# Mutating a minibinder against a YozE family protein

The target is a YozE family protein from Bacillota.

Target sequence: MSNINFKTWLIEASKDNDKFIKLLKLMETDSNFPEDDGKDSILIYLRVKNAGPEIMAAFEEAWEEYTKSK

Starting binder sequence: NVLAGLSPKELDAAQARILRIALRLLPFIKRLAKKIIGSNSALRKKFSEEKTEEMIVDTVTDAIDLMENGLSDEEVLKKIMKKHFKEFVKNN

Co-folded model of the target and the binder:
């Protein structure tokens, strides 16, 4: 499973903890969420959605964990 | 801030417009950030990533402001390209 995308990874990572739950809820049902694995594409999305500091911090942490798991 | 007065449906449509514009600009943002920082070192790679993130914020802010002035998607793109990405504009 070497090529999962960030959204799929985040869903799995969130099964056992709630630290990413607000981030996941924002993006999970949003058809505008970018489908690629680009950090910058997701940052654009979050900035457009006016994500607050809590969600932005959660994304930075989740992205770091995601990139380590690859 | 024109986004503050929108209904949920109108807000979603406006955000979709802004997102499309910013994603079209992203390749130019990345190229310019690499050129400004420029390096083959891991430390300079991190600076290039930080510059890219800074430019994303500026670009989204500019797009919102231009949409408040009633500009079309293409007019917004052209003005941002001329303001921040002049070296990639052929018809200066």
């Amino acid at each position: 499973m070497s090529n999962i995308n960030f959204k799929t990874w985040l869903i799995e990572a969130s099964k056992d903890n709630d630290k990413f739950i607000k981030l996941l809820k924002l993006m999970e049902t949003d058809s505008n969420f970018p489908e690629d694995d680009g950090k910058d594409s997701i940052l654009i999305y979050l900035r457009v959605k006016n994500a607050g500091p809590e969600i932005m911090a959660a994304f930075e942490e989740a992205w770091e964990e995601y990139t380590k798991s690859k | 801030n024109v986004l503050a007065g929108l209904s949920p449906k109108e807000l979603d449509a406006a955000q979709a417009r802004i997102l499309r514009i910013a994603l079209r600009l992203l390749p130019f943002i990345k190229r310019l950030a690499k050129k400004i920082i420029g390096s083959n070192s891991a430390l300079r790679k991190k600076f290039s990533e930080e510059k890219t993130e800074e430019m994303i914020v500026d670009t989204v802010t500019d797009a919102i402001d231009l949409m408040e002035n009633g500009l079309s998607d293409e007019e917004v793109l052209k003005k941002i390209m001329k303001k921040h990405f002049k070296e990639f504009v052929k018809n200066n």

None of these binders has been made or tested, so every structure and outcome is computed rather than measured.

## Valine in place of Ile56

Modeling suggests that this mutation costs the binder affinity. Ile56, on the binder's third helix, rests against the target's Asp40 and Ile44. Valine is one carbon shorter and may not reach as well, though the mutant yields no reliable pose to check.

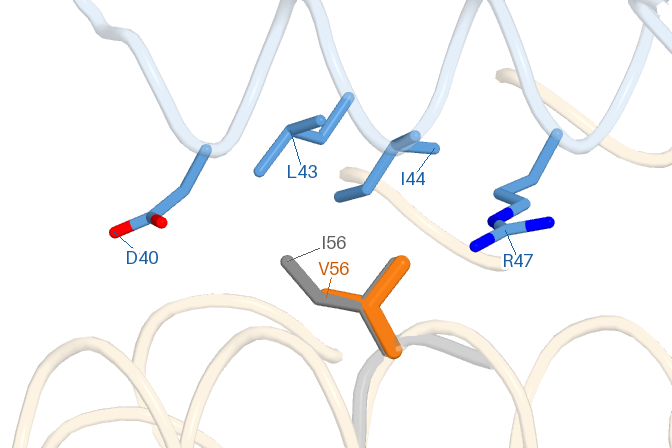
Valine in place of Ile56 near the target's Asp40 and Ile44, with the old side chain gray, the new one orange and target residues blue. Dashes in these pictures mark polar contacts in a single prediction; a bond that most other predictions lack is treated as absent in the text.

## Arginine in place of Ile18, methionine in place of Thr61

Following these mutations, predicted binding is enhanced. On the first helix, Arg18 only grazes the target's Val48, which Ile18 packed against. On the third, Thr61 had no lasting contact, whereas the longer, greasier Met61 lies against the target's Arg47 and Val48. That packing plausibly helps, but neither mutation is tried alone. This mutant becomes the baseline.

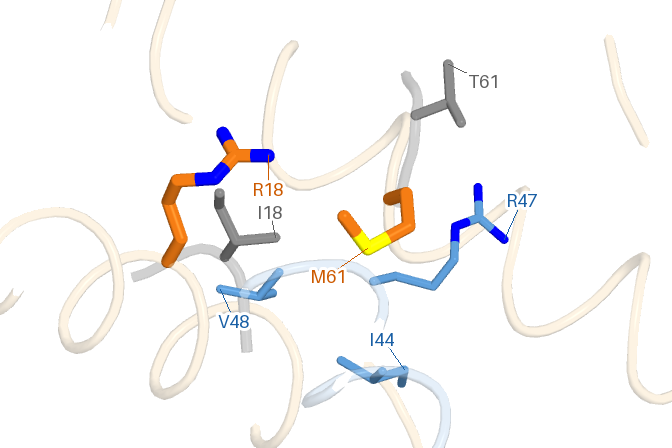
Methionine in place of Thr61 and arginine in place of Ile18 near the target's Arg47 and Val48, with the old binder overlaid on the new pose.

## Valine in place of Ala16

In silico, valine here should leave affinity about the same. Like alanine, it merely brushes the target's Asn32. New contacts at the binder's Lys9 and Leu11 bring no evident benefit, and Ala16 stays.

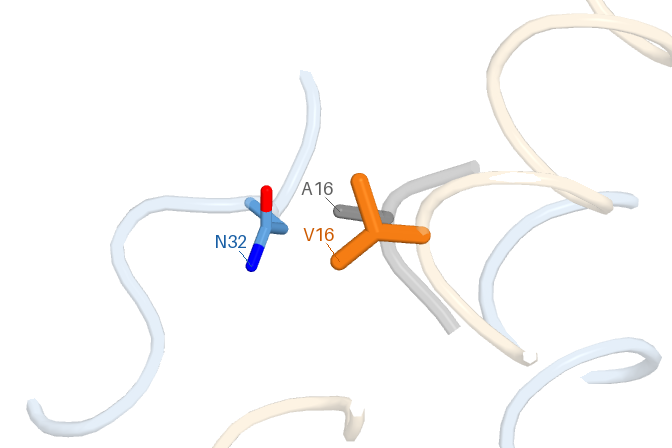
Valine in place of Ala16 beside the target's Asn32.

## Tryptophan in place of Val57

The tryptophan mutant's predicted affinity drops sharply. Val57 nestles among the target's Leu43, Ile44 and Arg47, probably leaving too little room for a double ring. No convincing pose emerges, and valine stays.

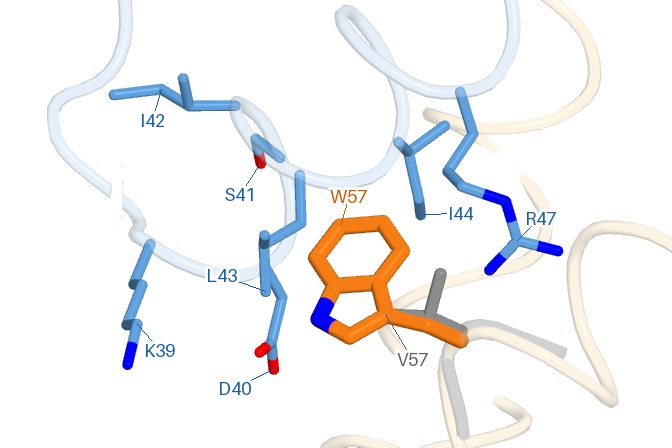
Tryptophan in place of Val57, overlaid on the earlier pose near the target's Leu43, Ile44 and Arg47.

## Phenylalanine in place of Ala22, valine in place of Glu53

Once both are introduced, the binder is expected to be far weaker. Ala22 sits just off the target's Ile44, while Glu53 packs against the target's Leu43 and forms a salt bridge with its Lys39. Crowding at 22 or lost reach at 53 could be responsible, but the pose is too uncertain to tell. Neither is kept.

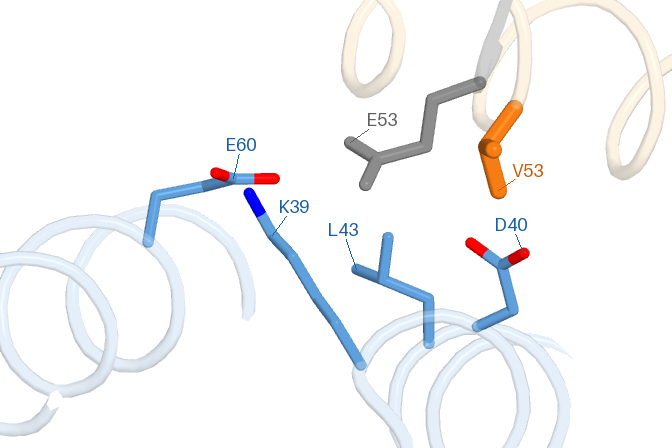
Valine in place of Glu53 near the target's Lys39, Asp40 and Leu43.

## Lysine in place of Ala16

The lysine mutant is modeled to engage the target about as strongly as the baseline does. It packs against the target's Asn32, which alanine hardly reached, and the pose shifts. Position 16 appears tolerant but unrewarding, so alanine remains.

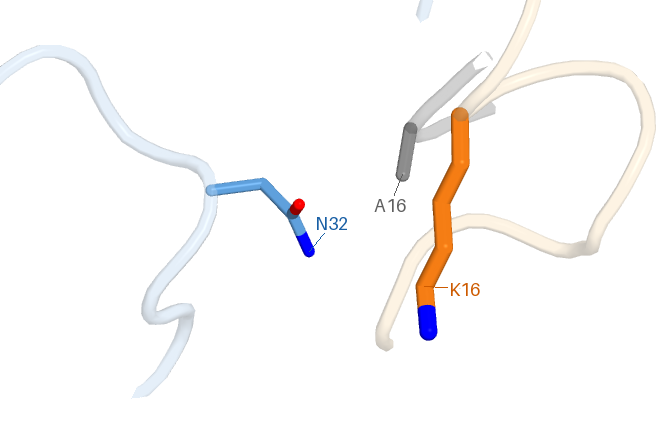
Lysine in place of Ala16 beside the target's Asn32.

## Glutamate in place of Arg18, valine in place of Ala22 and Lys30

Modeling suggests a large loss of affinity. Arg18 and Ala22 only skimmed the target, but Lys30 formed a salt bridge with its Asp40, which valine cannot do. Valine also suits helices poorly. With no dependable pose, the causes cannot be separated, and all three are dropped.

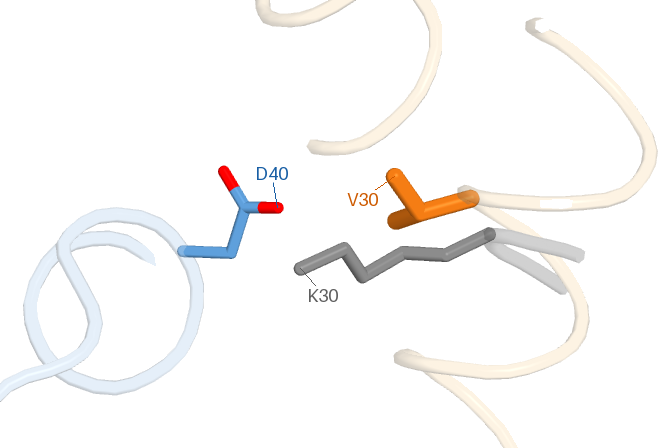
Valine in place of Lys30, overlaid on the earlier pose near the target's Asp40.

## Leucine in place of Lys30

Following this mutation, predicted binding is reduced. The salt bridge to the target's Asp40 gives way to a glancing touch, suggesting that positive charge matters here. The baseline keeps its lysine.

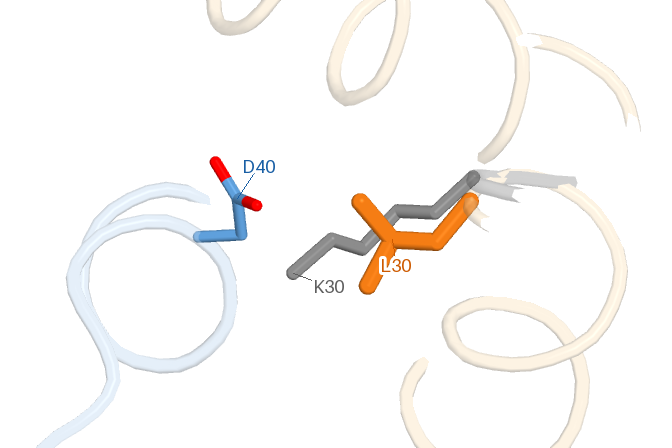
Leucine in place of Lys30 beside the target's Asp40.

## Methionine in place of Leu23

In silico, methionine here should raise affinity. Leu23, on the first helix, packed against the target's Ser41. Methionine holds that contact and also reaches the target's Ile44, probably because its unbranched chain is longer and more flexible. Met23 joins the baseline.

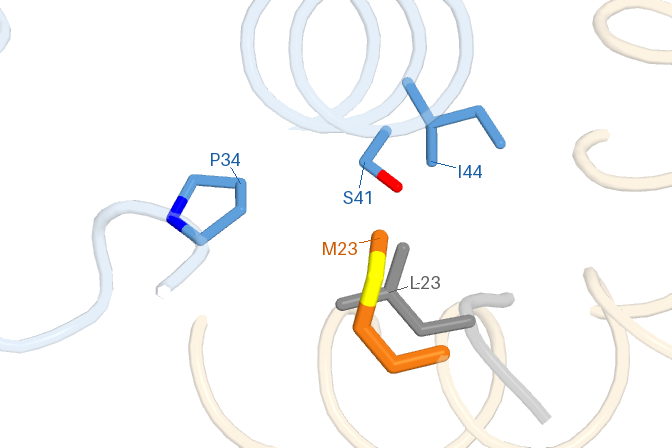
Methionine in place of Leu23 near the target's Pro34, Ser41 and Ile44.

## Lysine in place of Met61

This mutant's computed affinity falls steeply, and no credible pose is found. Met61 covered the target's Arg47 and Val48. Lysine has similar reach, but would likely bring a positive charge beside an arginine and a hydrophobic valine. Methionine stays.

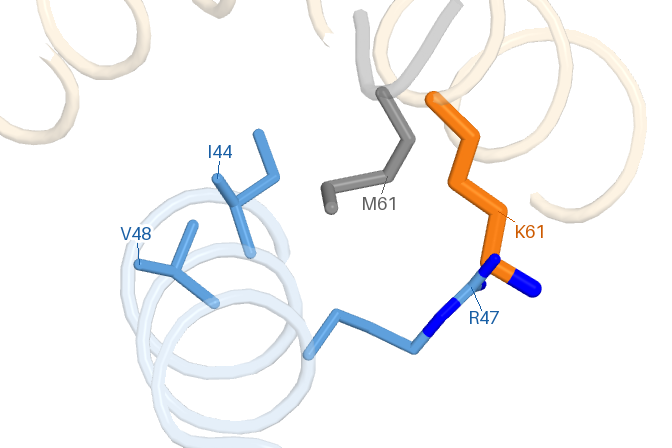
Lysine in place of Met61, overlaid on the earlier pose near the target's Arg47 and Val48.

## Isoleucine in place of Leu19

Once isoleucine is introduced, the binder is predicted to be neither tighter nor weaker. Both isomers pack against the target's Tyr45 and Val48, so this hydrophobic patch seems to accept either shape. Leu19 is retained.

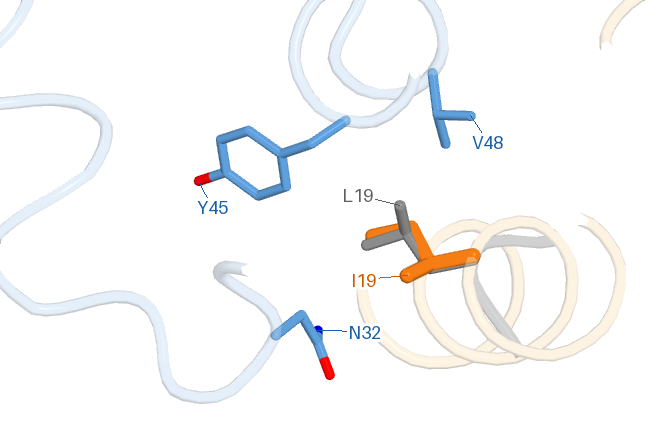
Isoleucine in place of Leu19 near the target's Tyr45 and Val48.

## Valine in place of Leu26

The valine mutant is expected to engage the target less strongly than the baseline does. Leu26, on the first helix, spans the target's Asp40, Ser41 and Ile44. Valine loses Asp40 and scarcely meets the others, apparently falling short. Leucine stays.

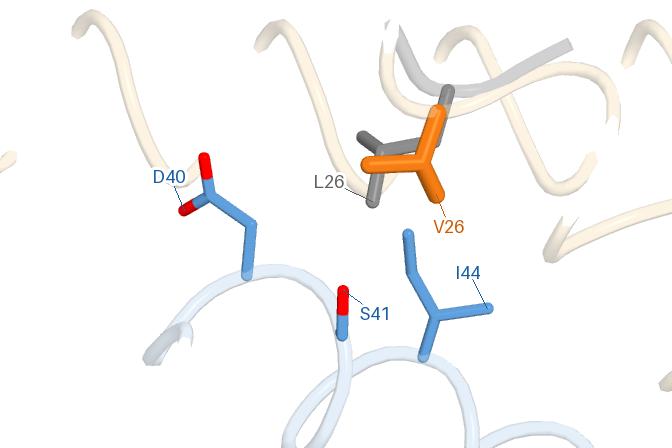
Valine in place of Leu26 near the target's Asp40, Ser41 and Ile44.

## Proline in place of Leu19, asparagine in place of Asp58

Modeling suggests that the binder loses much of its affinity, with no trustworthy pose. Leu19 packed against the target's Tyr45 and Val48, and proline, lacking a backbone NH, may disrupt the first helix. Neutral asparagine cannot keep Asp58's salt bridge to the target's Arg47. Either could hurt, and both are discarded.

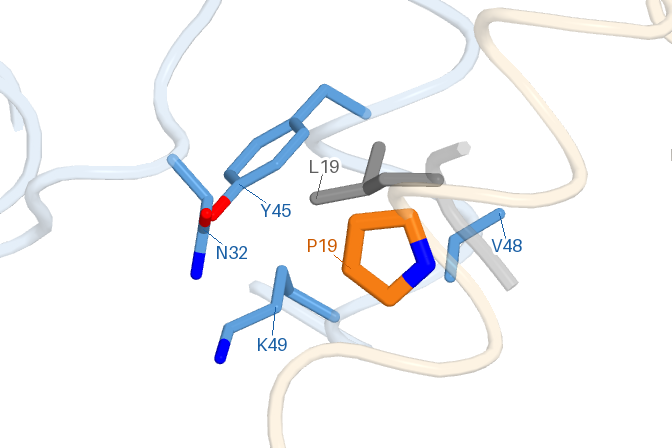
Proline in place of Leu19 near the target's Tyr45 and Val48.

## Arginine in place of Lys30

Following this mutation, predicted binding is enhanced. Lysine paired with the target's Asp40, while arginine forms salt bridges with both Asp40 and the target's loop residue Asp36. Its broad guanidinium group seems well suited to spanning these carboxylates. Arg30 enters the baseline.

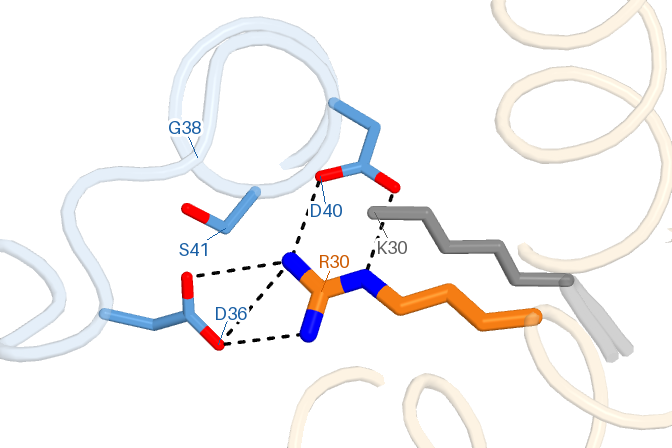
Arginine in place of Lys30 near the target's Asp36 and Asp40.

## Arginine in place of Glu53, leucine in place of Met55, isoleucine in place of Phe85

In silico, these mutations should raise affinity. Arg53 gives up glutamate's salt bridge and puts like charge near the target's Lys39, yet packs against the target's Lys39, Asp40 and Leu43. Binder positions 55 and 85 make no stable target contact before or after. The contacts do not clearly explain the gain, and no mutation is isolated, so all three go forward together.

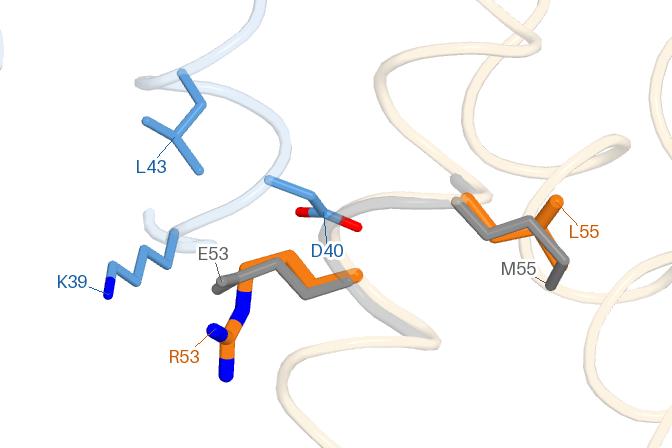
Arginine in place of Glu53 and leucine in place of Met55, with the target's Lys39, Asp40 and Leu43.

## Leucine in place of Ala22

This mutant's predicted affinity decreases. Leucine packs against the target's Ile44, which alanine only brushed, but the binder's Arg53 loses contact with the target's Leu43. The extra bulk may disturb the fit nearby, so Ala22 stays.

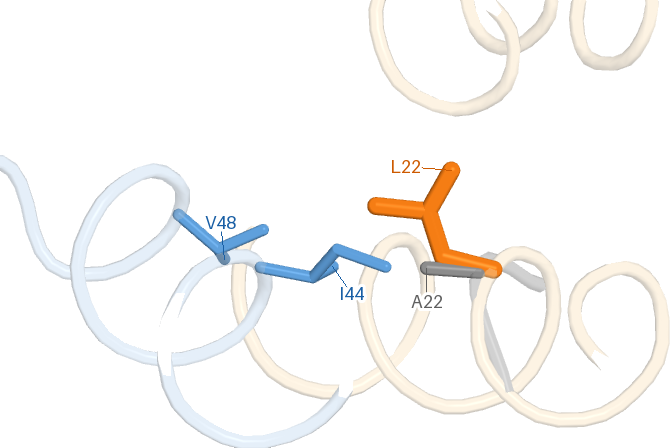
Leucine in place of Ala22 near the target's Ile44 and Val48.

## Glutamate in place of Asp12, phenylalanine in place of Gln15, tyrosine in place of Met23

Once these are introduced, the binder is expected to be weaker. Glu12 gains a salt bridge to the target's Lys49 but approaches its like-charged Asp30. Phe15 still packs against Lys49, without glutamine's hydrogen bond. Tyr23 keeps the target's Pro34 and hydrogen-bonds to its Asn32 backbone, yet loses methionine's contacts with its Ser41 and Ile44. The losses may outweigh the gains, and none is kept.

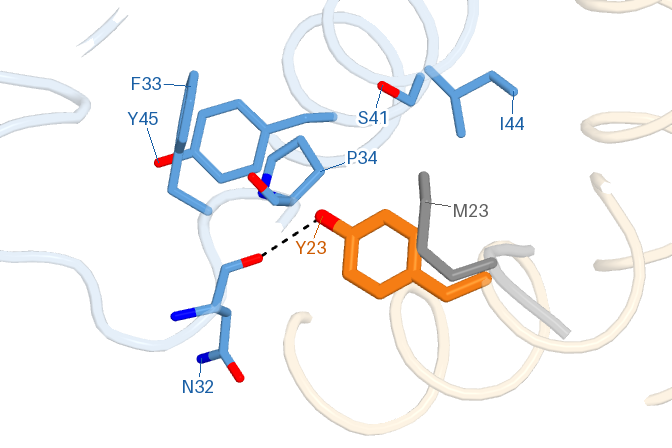
Tyrosine in place of Met23 near the target's Asn32, Pro34, Ser41 and Ile44.

## Isoleucine in place of Leu26

This mutant is modeled to engage the target less strongly than the baseline does. Isoleucine keeps the target's Ser41 and Ile44 but misses its Asp40, and the binder's Met23 loses its own hold on Ser41 and Ile44. As with valine, branching close to the backbone seems a poor fit. Leu26 remains.

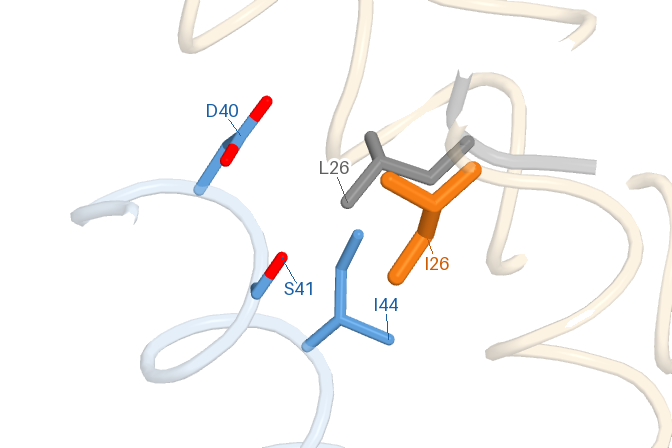
Isoleucine in place of Leu26 near the target's Asp40, Ser41 and Ile44.

## Asparagine in place of Asp12, lysine in place of Arg30, valine in place of Ile56

Modeling suggests a large loss of affinity. Lys30 pairs with the target's Asp40 but no longer its Asp36, and Asn12 and Val56 lose their predecessors' faint contacts. The pose shifts, pulling the binder's Gln15 off the target's Lys49. Earlier single mutants favored arginine at 30 and isoleucine at 56, so both replacements probably contribute. The baseline stands.

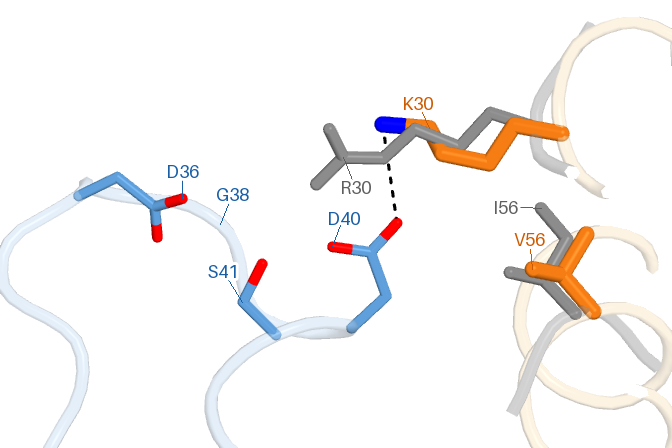
Lysine in place of Arg30 and valine in place of Ile56, with the target's Asp36 and Asp40.

## The best design and what the target wants

The best design carries Arg18, Met23, Arg30, Arg53, Leu55, Met61 and Ile85. It is predicted to bind far better than the starting binder, with a confidently modeled interface.

Final binder sequence: NVLAGLSPKELDAAQARRLRIAMRLLPFIRRLAKKIIGSNSALRKKFSEEKTRELIVDTVMDAIDLMENGLSDEEVLKKIMKKHIKEFVKNN

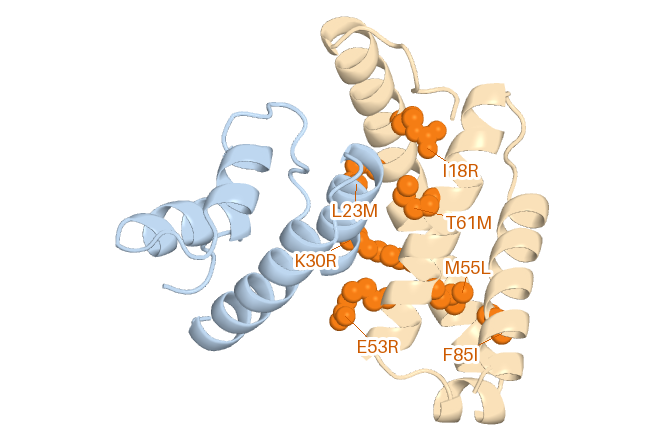
The final complex, with the target pale blue, the binder pale orange and side chains that differ from the start as orange spheres.

The predictions favor well-fitted hydrophobic side chains along the target's helix from Asp40 to Val48. On the binder's first helix, that means leucine or isoleucine at 19, methionine at 23 and leucine at 26. On the third, it means isoleucine at 56, compact valine at 57 and methionine at 61, with Val60 also resting on the target's Ile44.

Around this core, the models prefer positive charge at binder position 30, ideally arginine, facing the target's Asp36 and Asp40. They also retain Asp58 opposite the target's Arg47 and Gln15 at its Lys49, although neither is varied alone, and Arg53 is supported only as part of a group.

The predictions argue against extra bulk at binder positions 22 and 57, valine or isoleucine at 26, lysine at 61 and, less certainly, proline at 19. An added contact alone is no guarantee of better predicted binding, as positions 16 and 22 show.